# A nanobody against a bacterial UPF0033 domain

A lone aspartate interrupts a run of alanine, valine and leucine along one strand of this target, a bacterial UPF0033 domain-containing protein. Beside the strand lies a helix carrying arginines and a glutamate. All structures and outcomes here are computed predictions, plausible but not measured.

Target: MVWNSDSHYSNTSSGNNATGHDLECDLRGLRCPMNWVRAKVWLETLPAGSVVRLRLDDARGARELPRAAEAEGYAVLDVVHDAKANEWQILLEK

Starting nanobody: QVQLQESGGGLVQPGGSLRLSCAASGTISSINAMGWYRQAPGKERELVASIYRSGNLDYAESVEGRFTISRDNVKNTLYLQMNSLKPEDTAMYYCRDMRTKSWGQGTQVTVSS

Here is the predicted structure of the unmutated complex.
Amino acid sequence: MVWNSDSHYSNTSSGNNATGHDLECDLRGLRCPMNWVRAKVWLETLPAGSVVRLRLDDARGARELPRAAEAEGYAVLDVVHDAKANEWQILLEK
Amino acid sequence: QVQLQESGGGLVQPGGSLRLSCAASGTISSINAMGWYRQAPGKERELVASIYRSGNLDYAESVEGRFTISRDNVKNTLYLQMNSLKPEDTAMYYCRDMRTKSWGQGTQVTVSS
């Protein structure tokens, strides 16, 4: 049984709310490694323990960014490919 | 806090199989991302396989197609099925809870004829 399933991670859908929007960083249009560089700048503005969602449209970035984040001490909680939106979403905890 | 206990390691011949288990206790591990790492002598600890909160999986290239990560939410146990083992898979294998960054004690896997 897959406990993840329904994706409370992808409940990112509440992006229409200020709170949900504040916890999301849109990195689409950026290529590896600039997408991670931009994400880190943003993450530094957030409190420790913040759970955030990164949006990517770079397949290489989607594979590389989680590994870079873990190496720098962030917890990678989810990596999801949203085929309908043609993007990847990465859930991190600072 | 999460406590992790690995088991299932041992000595096996090349081409053989082992199944590692990692019993988790403490926090709600069913919603955390978890993974298996390994450390061979003289090398850094490396990620072998991950299972994320959504159930999505990731594998190191060196083990893809041979290893399978899975998880039993009822037993709070993470598994690594290792098939077609090679001498280069020899290492201490560690379970990790990604959110709490907790490690188990490790279980030794030795692949040798």

Numbering is sequential along each chain rather than following an antibody scheme. The nanobody's CDR2 loop meets target residues V76 to V79, including that aspartate, D78, and reaches R63 and R67 on the helix. Each mutant is compared with the parent sequence, meaning the best design so far.

## A33I and Y52H

According to the structural model, A33I with Y52H decreases binding. In the parent, binder A33 in CDR1 rests against target L77, and Y52 in CDR2 covers V76 to V79. The mutant cannot be placed reliably. Isoleucine may crowd L77, or histidine may cover the strand poorly, but the paired changes cannot be separated.

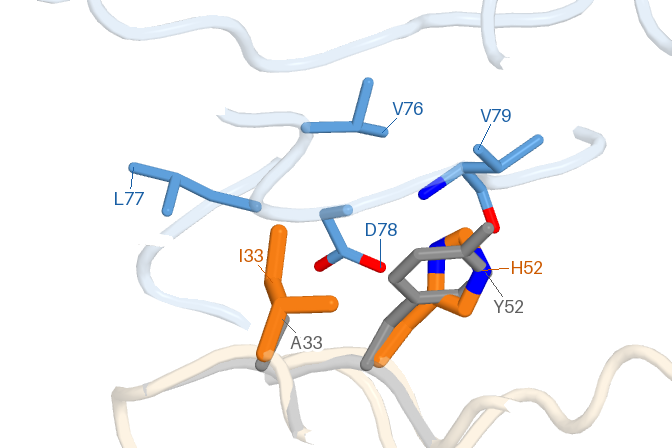
A33I and Y52H overlaid on the parent's pose near target V76 to V79, with old side chains gray, new ones orange and target residues blue. In every panel, a dashed line is a polar contact in that particular model; the text follows the consensus of the predictions, so the two can differ.

## S30K

With S30K, predicted affinity stays about the same. Neither serine nor lysine at this CDR1 position touches the target consistently, so the added charge probably has no partner. The change is not kept.

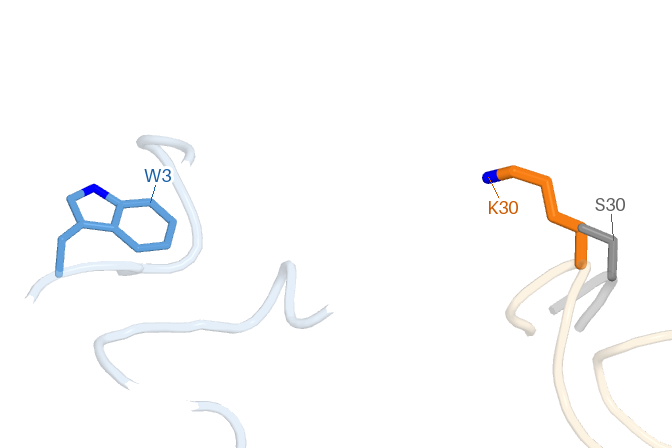
S30K with target W3.

## D58E

If the binder undergoes D58E, the complex is expected to form less readily. D58 in CDR2 makes salt bridges to target R63 and R67, whereas the mutant's pose is uncertain. Glutamate keeps the charge but reaches one carbon farther, suggesting that the placement of the charge matters.

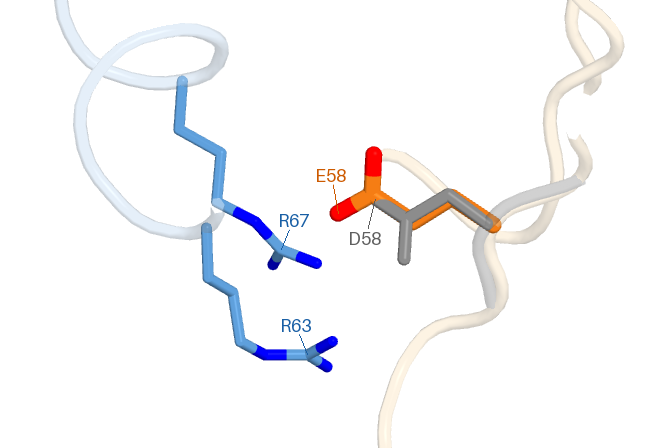
D58E overlaid on the parent's pose beside target R63 and R67.

## K101W

As far as predicted binding goes, K101W is detrimental. Binder K101 in CDR3 hydrogen-bonds to the backbone of target G73. With tryptophan, the model settles on no clear arrangement. A rigid ring system may be unable to reach that loop as flexible lysine does.

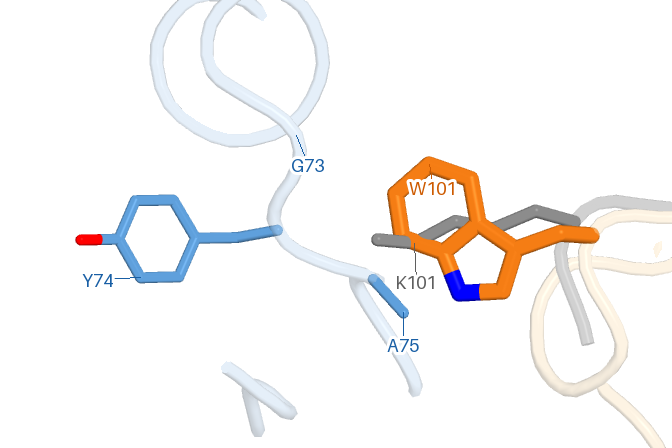
K101W near target G73, Y74 and A75.

## T100S

For T100S, the prediction is enhanced binding. Neither residue at this CDR3 position holds a steady target contact. Elsewhere, the backbone of binder Y59 gains a hydrogen bond to target R63, while binder R53 stops packing against L77. The effect of removing the methyl group seems indirect, and the contacts leave it unexplained. This mutant becomes the parent sequence.

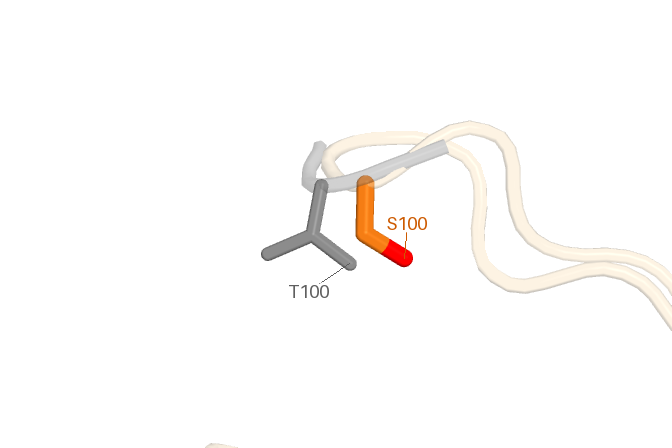
T100S, with no target residue close enough to draw.

## S54R

The model indicates that S54R decreases binding. S54 in CDR2 hydrogen-bonds to target D78 through both backbone and side chain. Arginine could in principle pair with that acid, yet the mutant has no dependable pose. The spot may require a short hydrogen-bond donor.

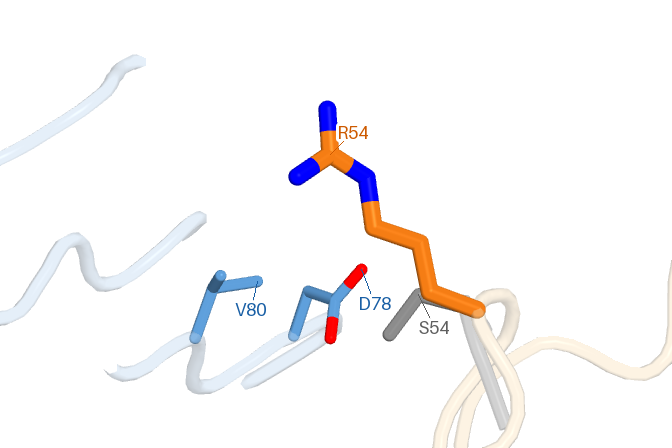
S54R overlaid on the parent's pose near target D78 and V80.

## Y52I

After Y52I, computed affinity is much worse. Binder Y52 spreads across target V76 to V79, and without it the docking is uncertain. Isoleucine is hydrophobic, but its short, branched shape probably cannot replace a broad ring.

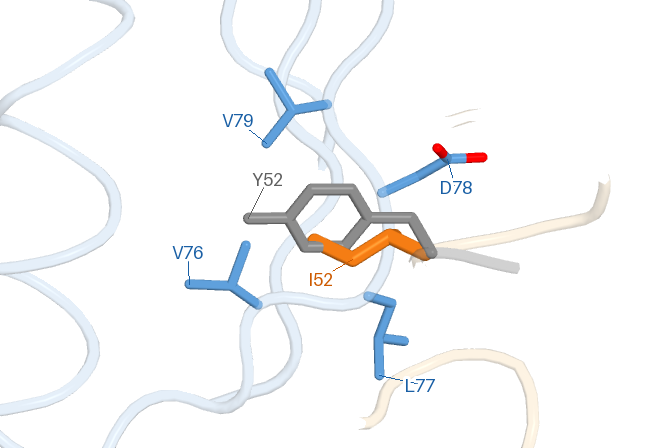
Y52I overlaid on the parent's pose against target V76 to V79.

## R99Y

Given R99Y, the complex is predicted to form less readily. R99 in CDR3 leans on target L77 and makes a salt bridge with E93. Tyrosine offers packing surface but no positive charge, and yields no reliable pose. Arginine's combination of reach and charge may be what fits here.

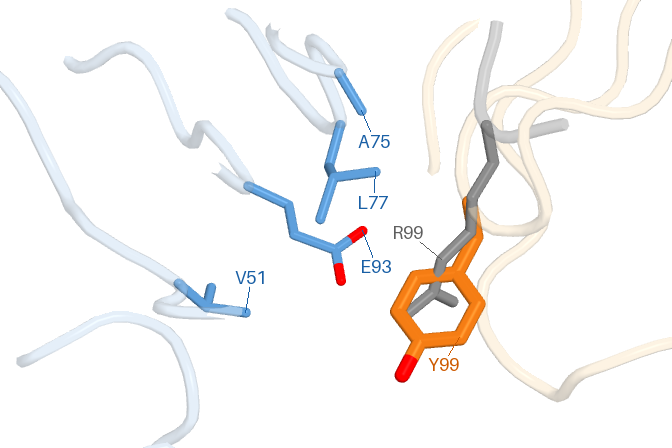
R99Y among target V51, A75, L77 and E93.

## Y52H and R99Q

For predicted binding, Y52H with R99Q is strongly detrimental. The binder gives up both the tyrosine over target V76 to V79 and the arginine at L77 and E93, and its placement becomes unclear. Less packing and lost charge could each contribute; neither change is tested alone.

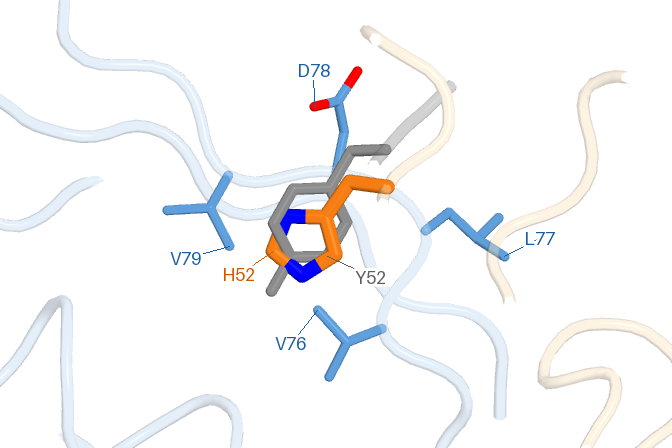
Y52H, from the double mutant, beside target V76 to V79.

## Y52F

Turning to Y52F, the model calls for reduced binding. Phenylalanine keeps the binder's ring and loses only the hydroxyl, yet no trustworthy pose emerges. The parent's contacts with target V76 to V79 involve packing, so they do not explain why the hydroxyl should matter.

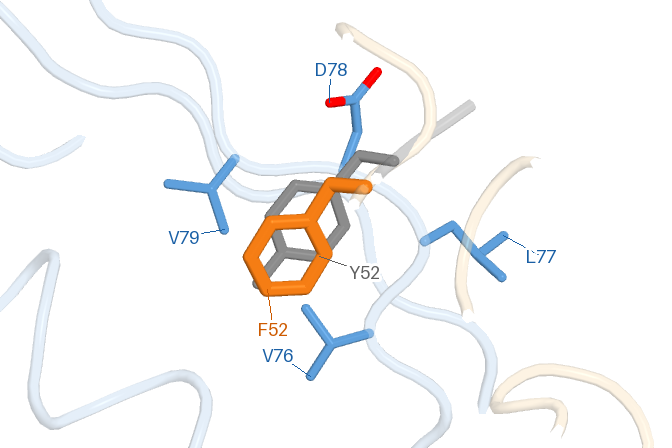
Y52F beside target V76 to V79.

## S54G

According to the model, S54G sharply decreases binding. Glycine removes the hydroxyl that binder S54 offers target D78 and may loosen the loop, and the pose is again unresolved. Together with S54R, this suggests that the position needs both small size and a polar side chain.

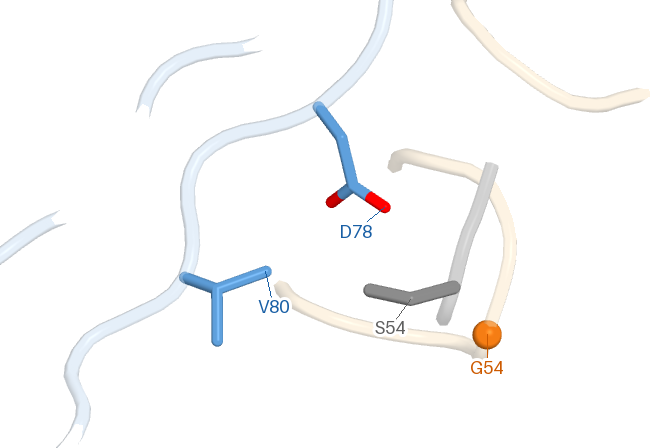
S54G overlaid on the parent's pose near target D78 and V80.

## A33S and N56L

With A33S and N56L, predicted affinity is greatly improved. Binder position 33 trades packing against target L77 for a hydrogen bond to its backbone. Position 56 in CDR2 does the reverse, trading a hydrogen bond to the V79 backbone for packing against that valine.

The neighbors adjust too. Binder S54 now bonds to the V79 backbone, the R53 backbone switches from L77 to D78, and framework L47 meets R67, while Y52 loses contact with L77 and D78. A strand presents both polar backbone and greasy side chains, and this arrangement plausibly serves both better. Neither change can take sole credit, and both enter the parent sequence.

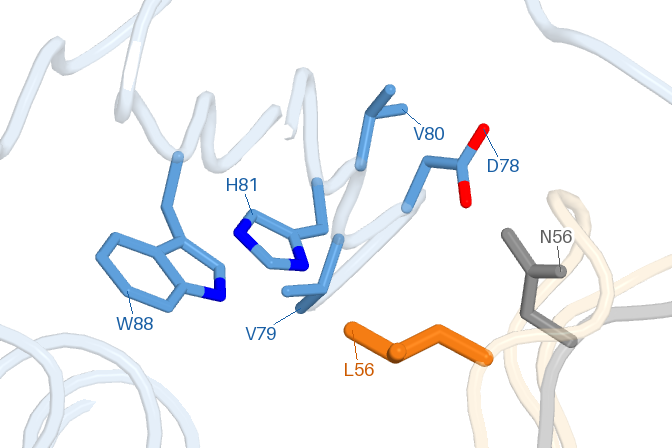
N56L among target D78, V79, V80, H81 and W88.

## M98L

If the binder undergoes M98L, the complex is expected to form more readily. M98 in CDR3 packs against target V76 in the current parent. Leucine keeps that contact and adds a hydrogen bond between the two backbones, while framework Y37 gains packing against target E70. The less flexible side chain may seat the loop more closely. The change is carried forward.

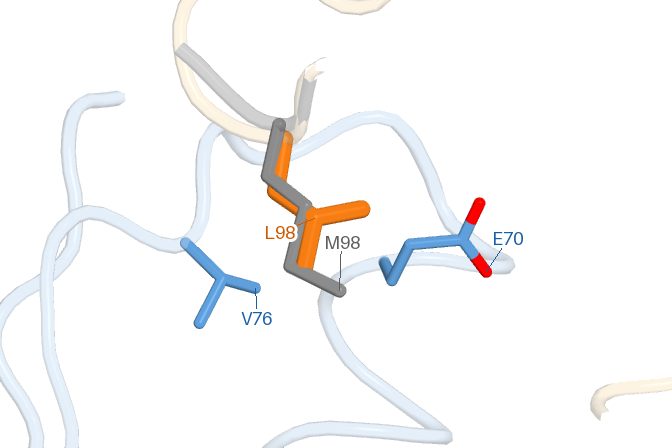
M98L beside target E70 and V76.

## L56P

In terms of modelled binding, L56P is highly detrimental. Binder L56 sits against target V79, which proline only grazes. Binder S54 also loses its hold on the V79 backbone and on V80, and Y37 its packing against E70. Proline's short, constrained ring probably both reduces coverage and distorts CDR2.

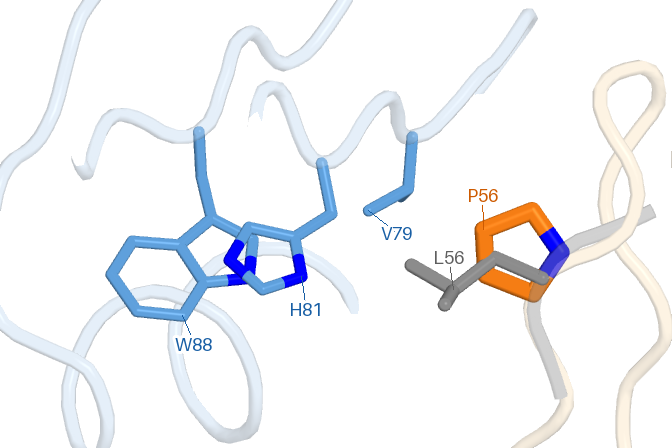
L56P near target V79, H81 and W88.

## Y59L

For Y59L, the prediction is little difference in binding. Binder Y59 in CDR2 hydrogen-bonds to target R63 and R67 through its backbone, and leucine retains the bond to R63. A backbone contact plausibly tolerates a different side chain. The parent keeps tyrosine.

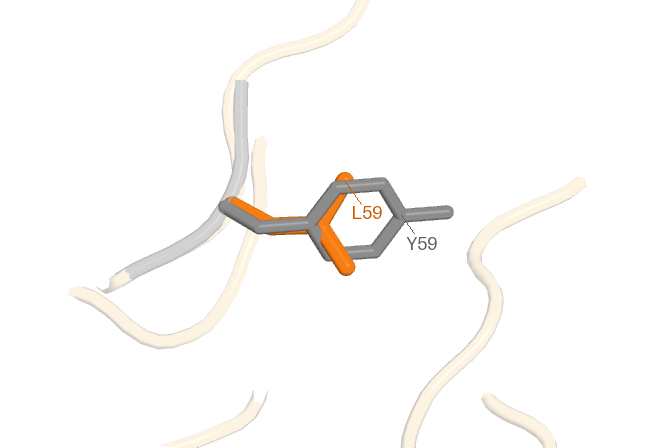
Y59L with the parent overlaid on the mutant's pose and no target residue close enough to draw.

## D58Q

The structural model has D58Q greatly decreasing binding. Neutral glutamine cannot reproduce the salt bridges from binder D58 to target R63 and R67, and no convincing pose results. Taken with D58E, this suggests a preference for a short acid.

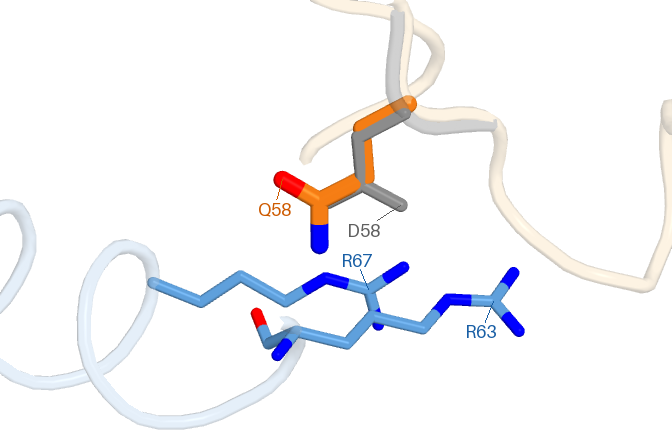
D58Q overlaid on the parent's pose beside target R63 and R67.

## Y52L and S54R

After Y52L and S54R, computed affinity is far worse. In the parent, binder Y52 covers target V76 and V79, while S54 engages D78, V79 and V80. The mutant cannot be docked with confidence. S54R is already unfavorable alone in an earlier parent, so leucine's share is unknown.

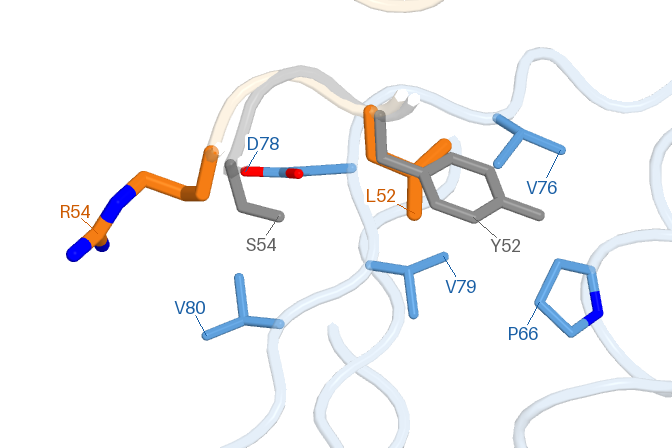
Y52L and S54R overlaid on the parent's pose near target P66, V76, D78, V79 and V80.

## What the predictions favor

The best design carries A33S, N56L, M98L and T100S. It is predicted to bind far better than the starting nanobody, with a confidently modelled interface.

Final nanobody: QVQLQESGGGLVQPGGSLRLSCAASGTISSINSMGWYRQAPGKERELVASIYRSGLLDYAESVEGRFTISRDNVKNTLYLQMNSLKPEDTAMYYCRDLRSKSWGQGTQVTVSS

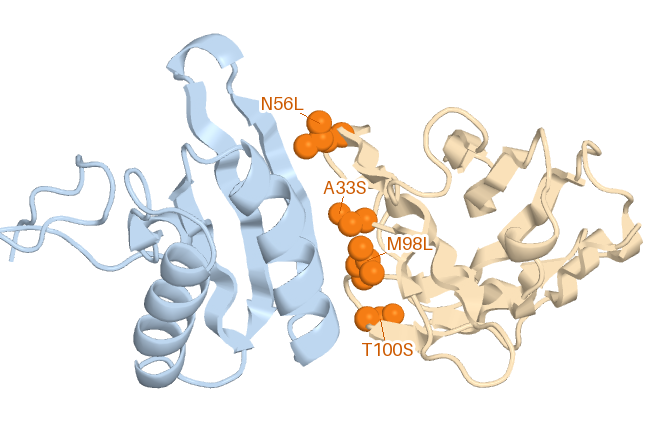
The final complex, with the target pale blue, the binder pale orange and the changed side chains as orange spheres.

Along the target strand, the predictions favor covering V76 and V79 with binder Y52, L56 and L98. Small polar residues supply hydrogen bonds alongside: S33 to the L77 backbone, and S54 to D78 and the V79 backbone. Binder R53 adds a salt bridge to D78. The support for S33 and L56 comes from introducing them together.

On the helix, the model favors complementary charge, with binder D58 facing R63 and R67, E64 facing R63, and R96 facing E70. Long, basic side chains suit binder positions 99 and 101, which reach target L77 and G73 respectively, and serine is preferred at 100. Positions 30 and 59 tolerate the substitutions tried.

The predictions argue against replacing binder Y52, even with phenylalanine, or lengthening or neutralizing D58. They also disfavor arginine or glycine at 54, proline at 56, and the aromatic replacements tried at 99 and 101.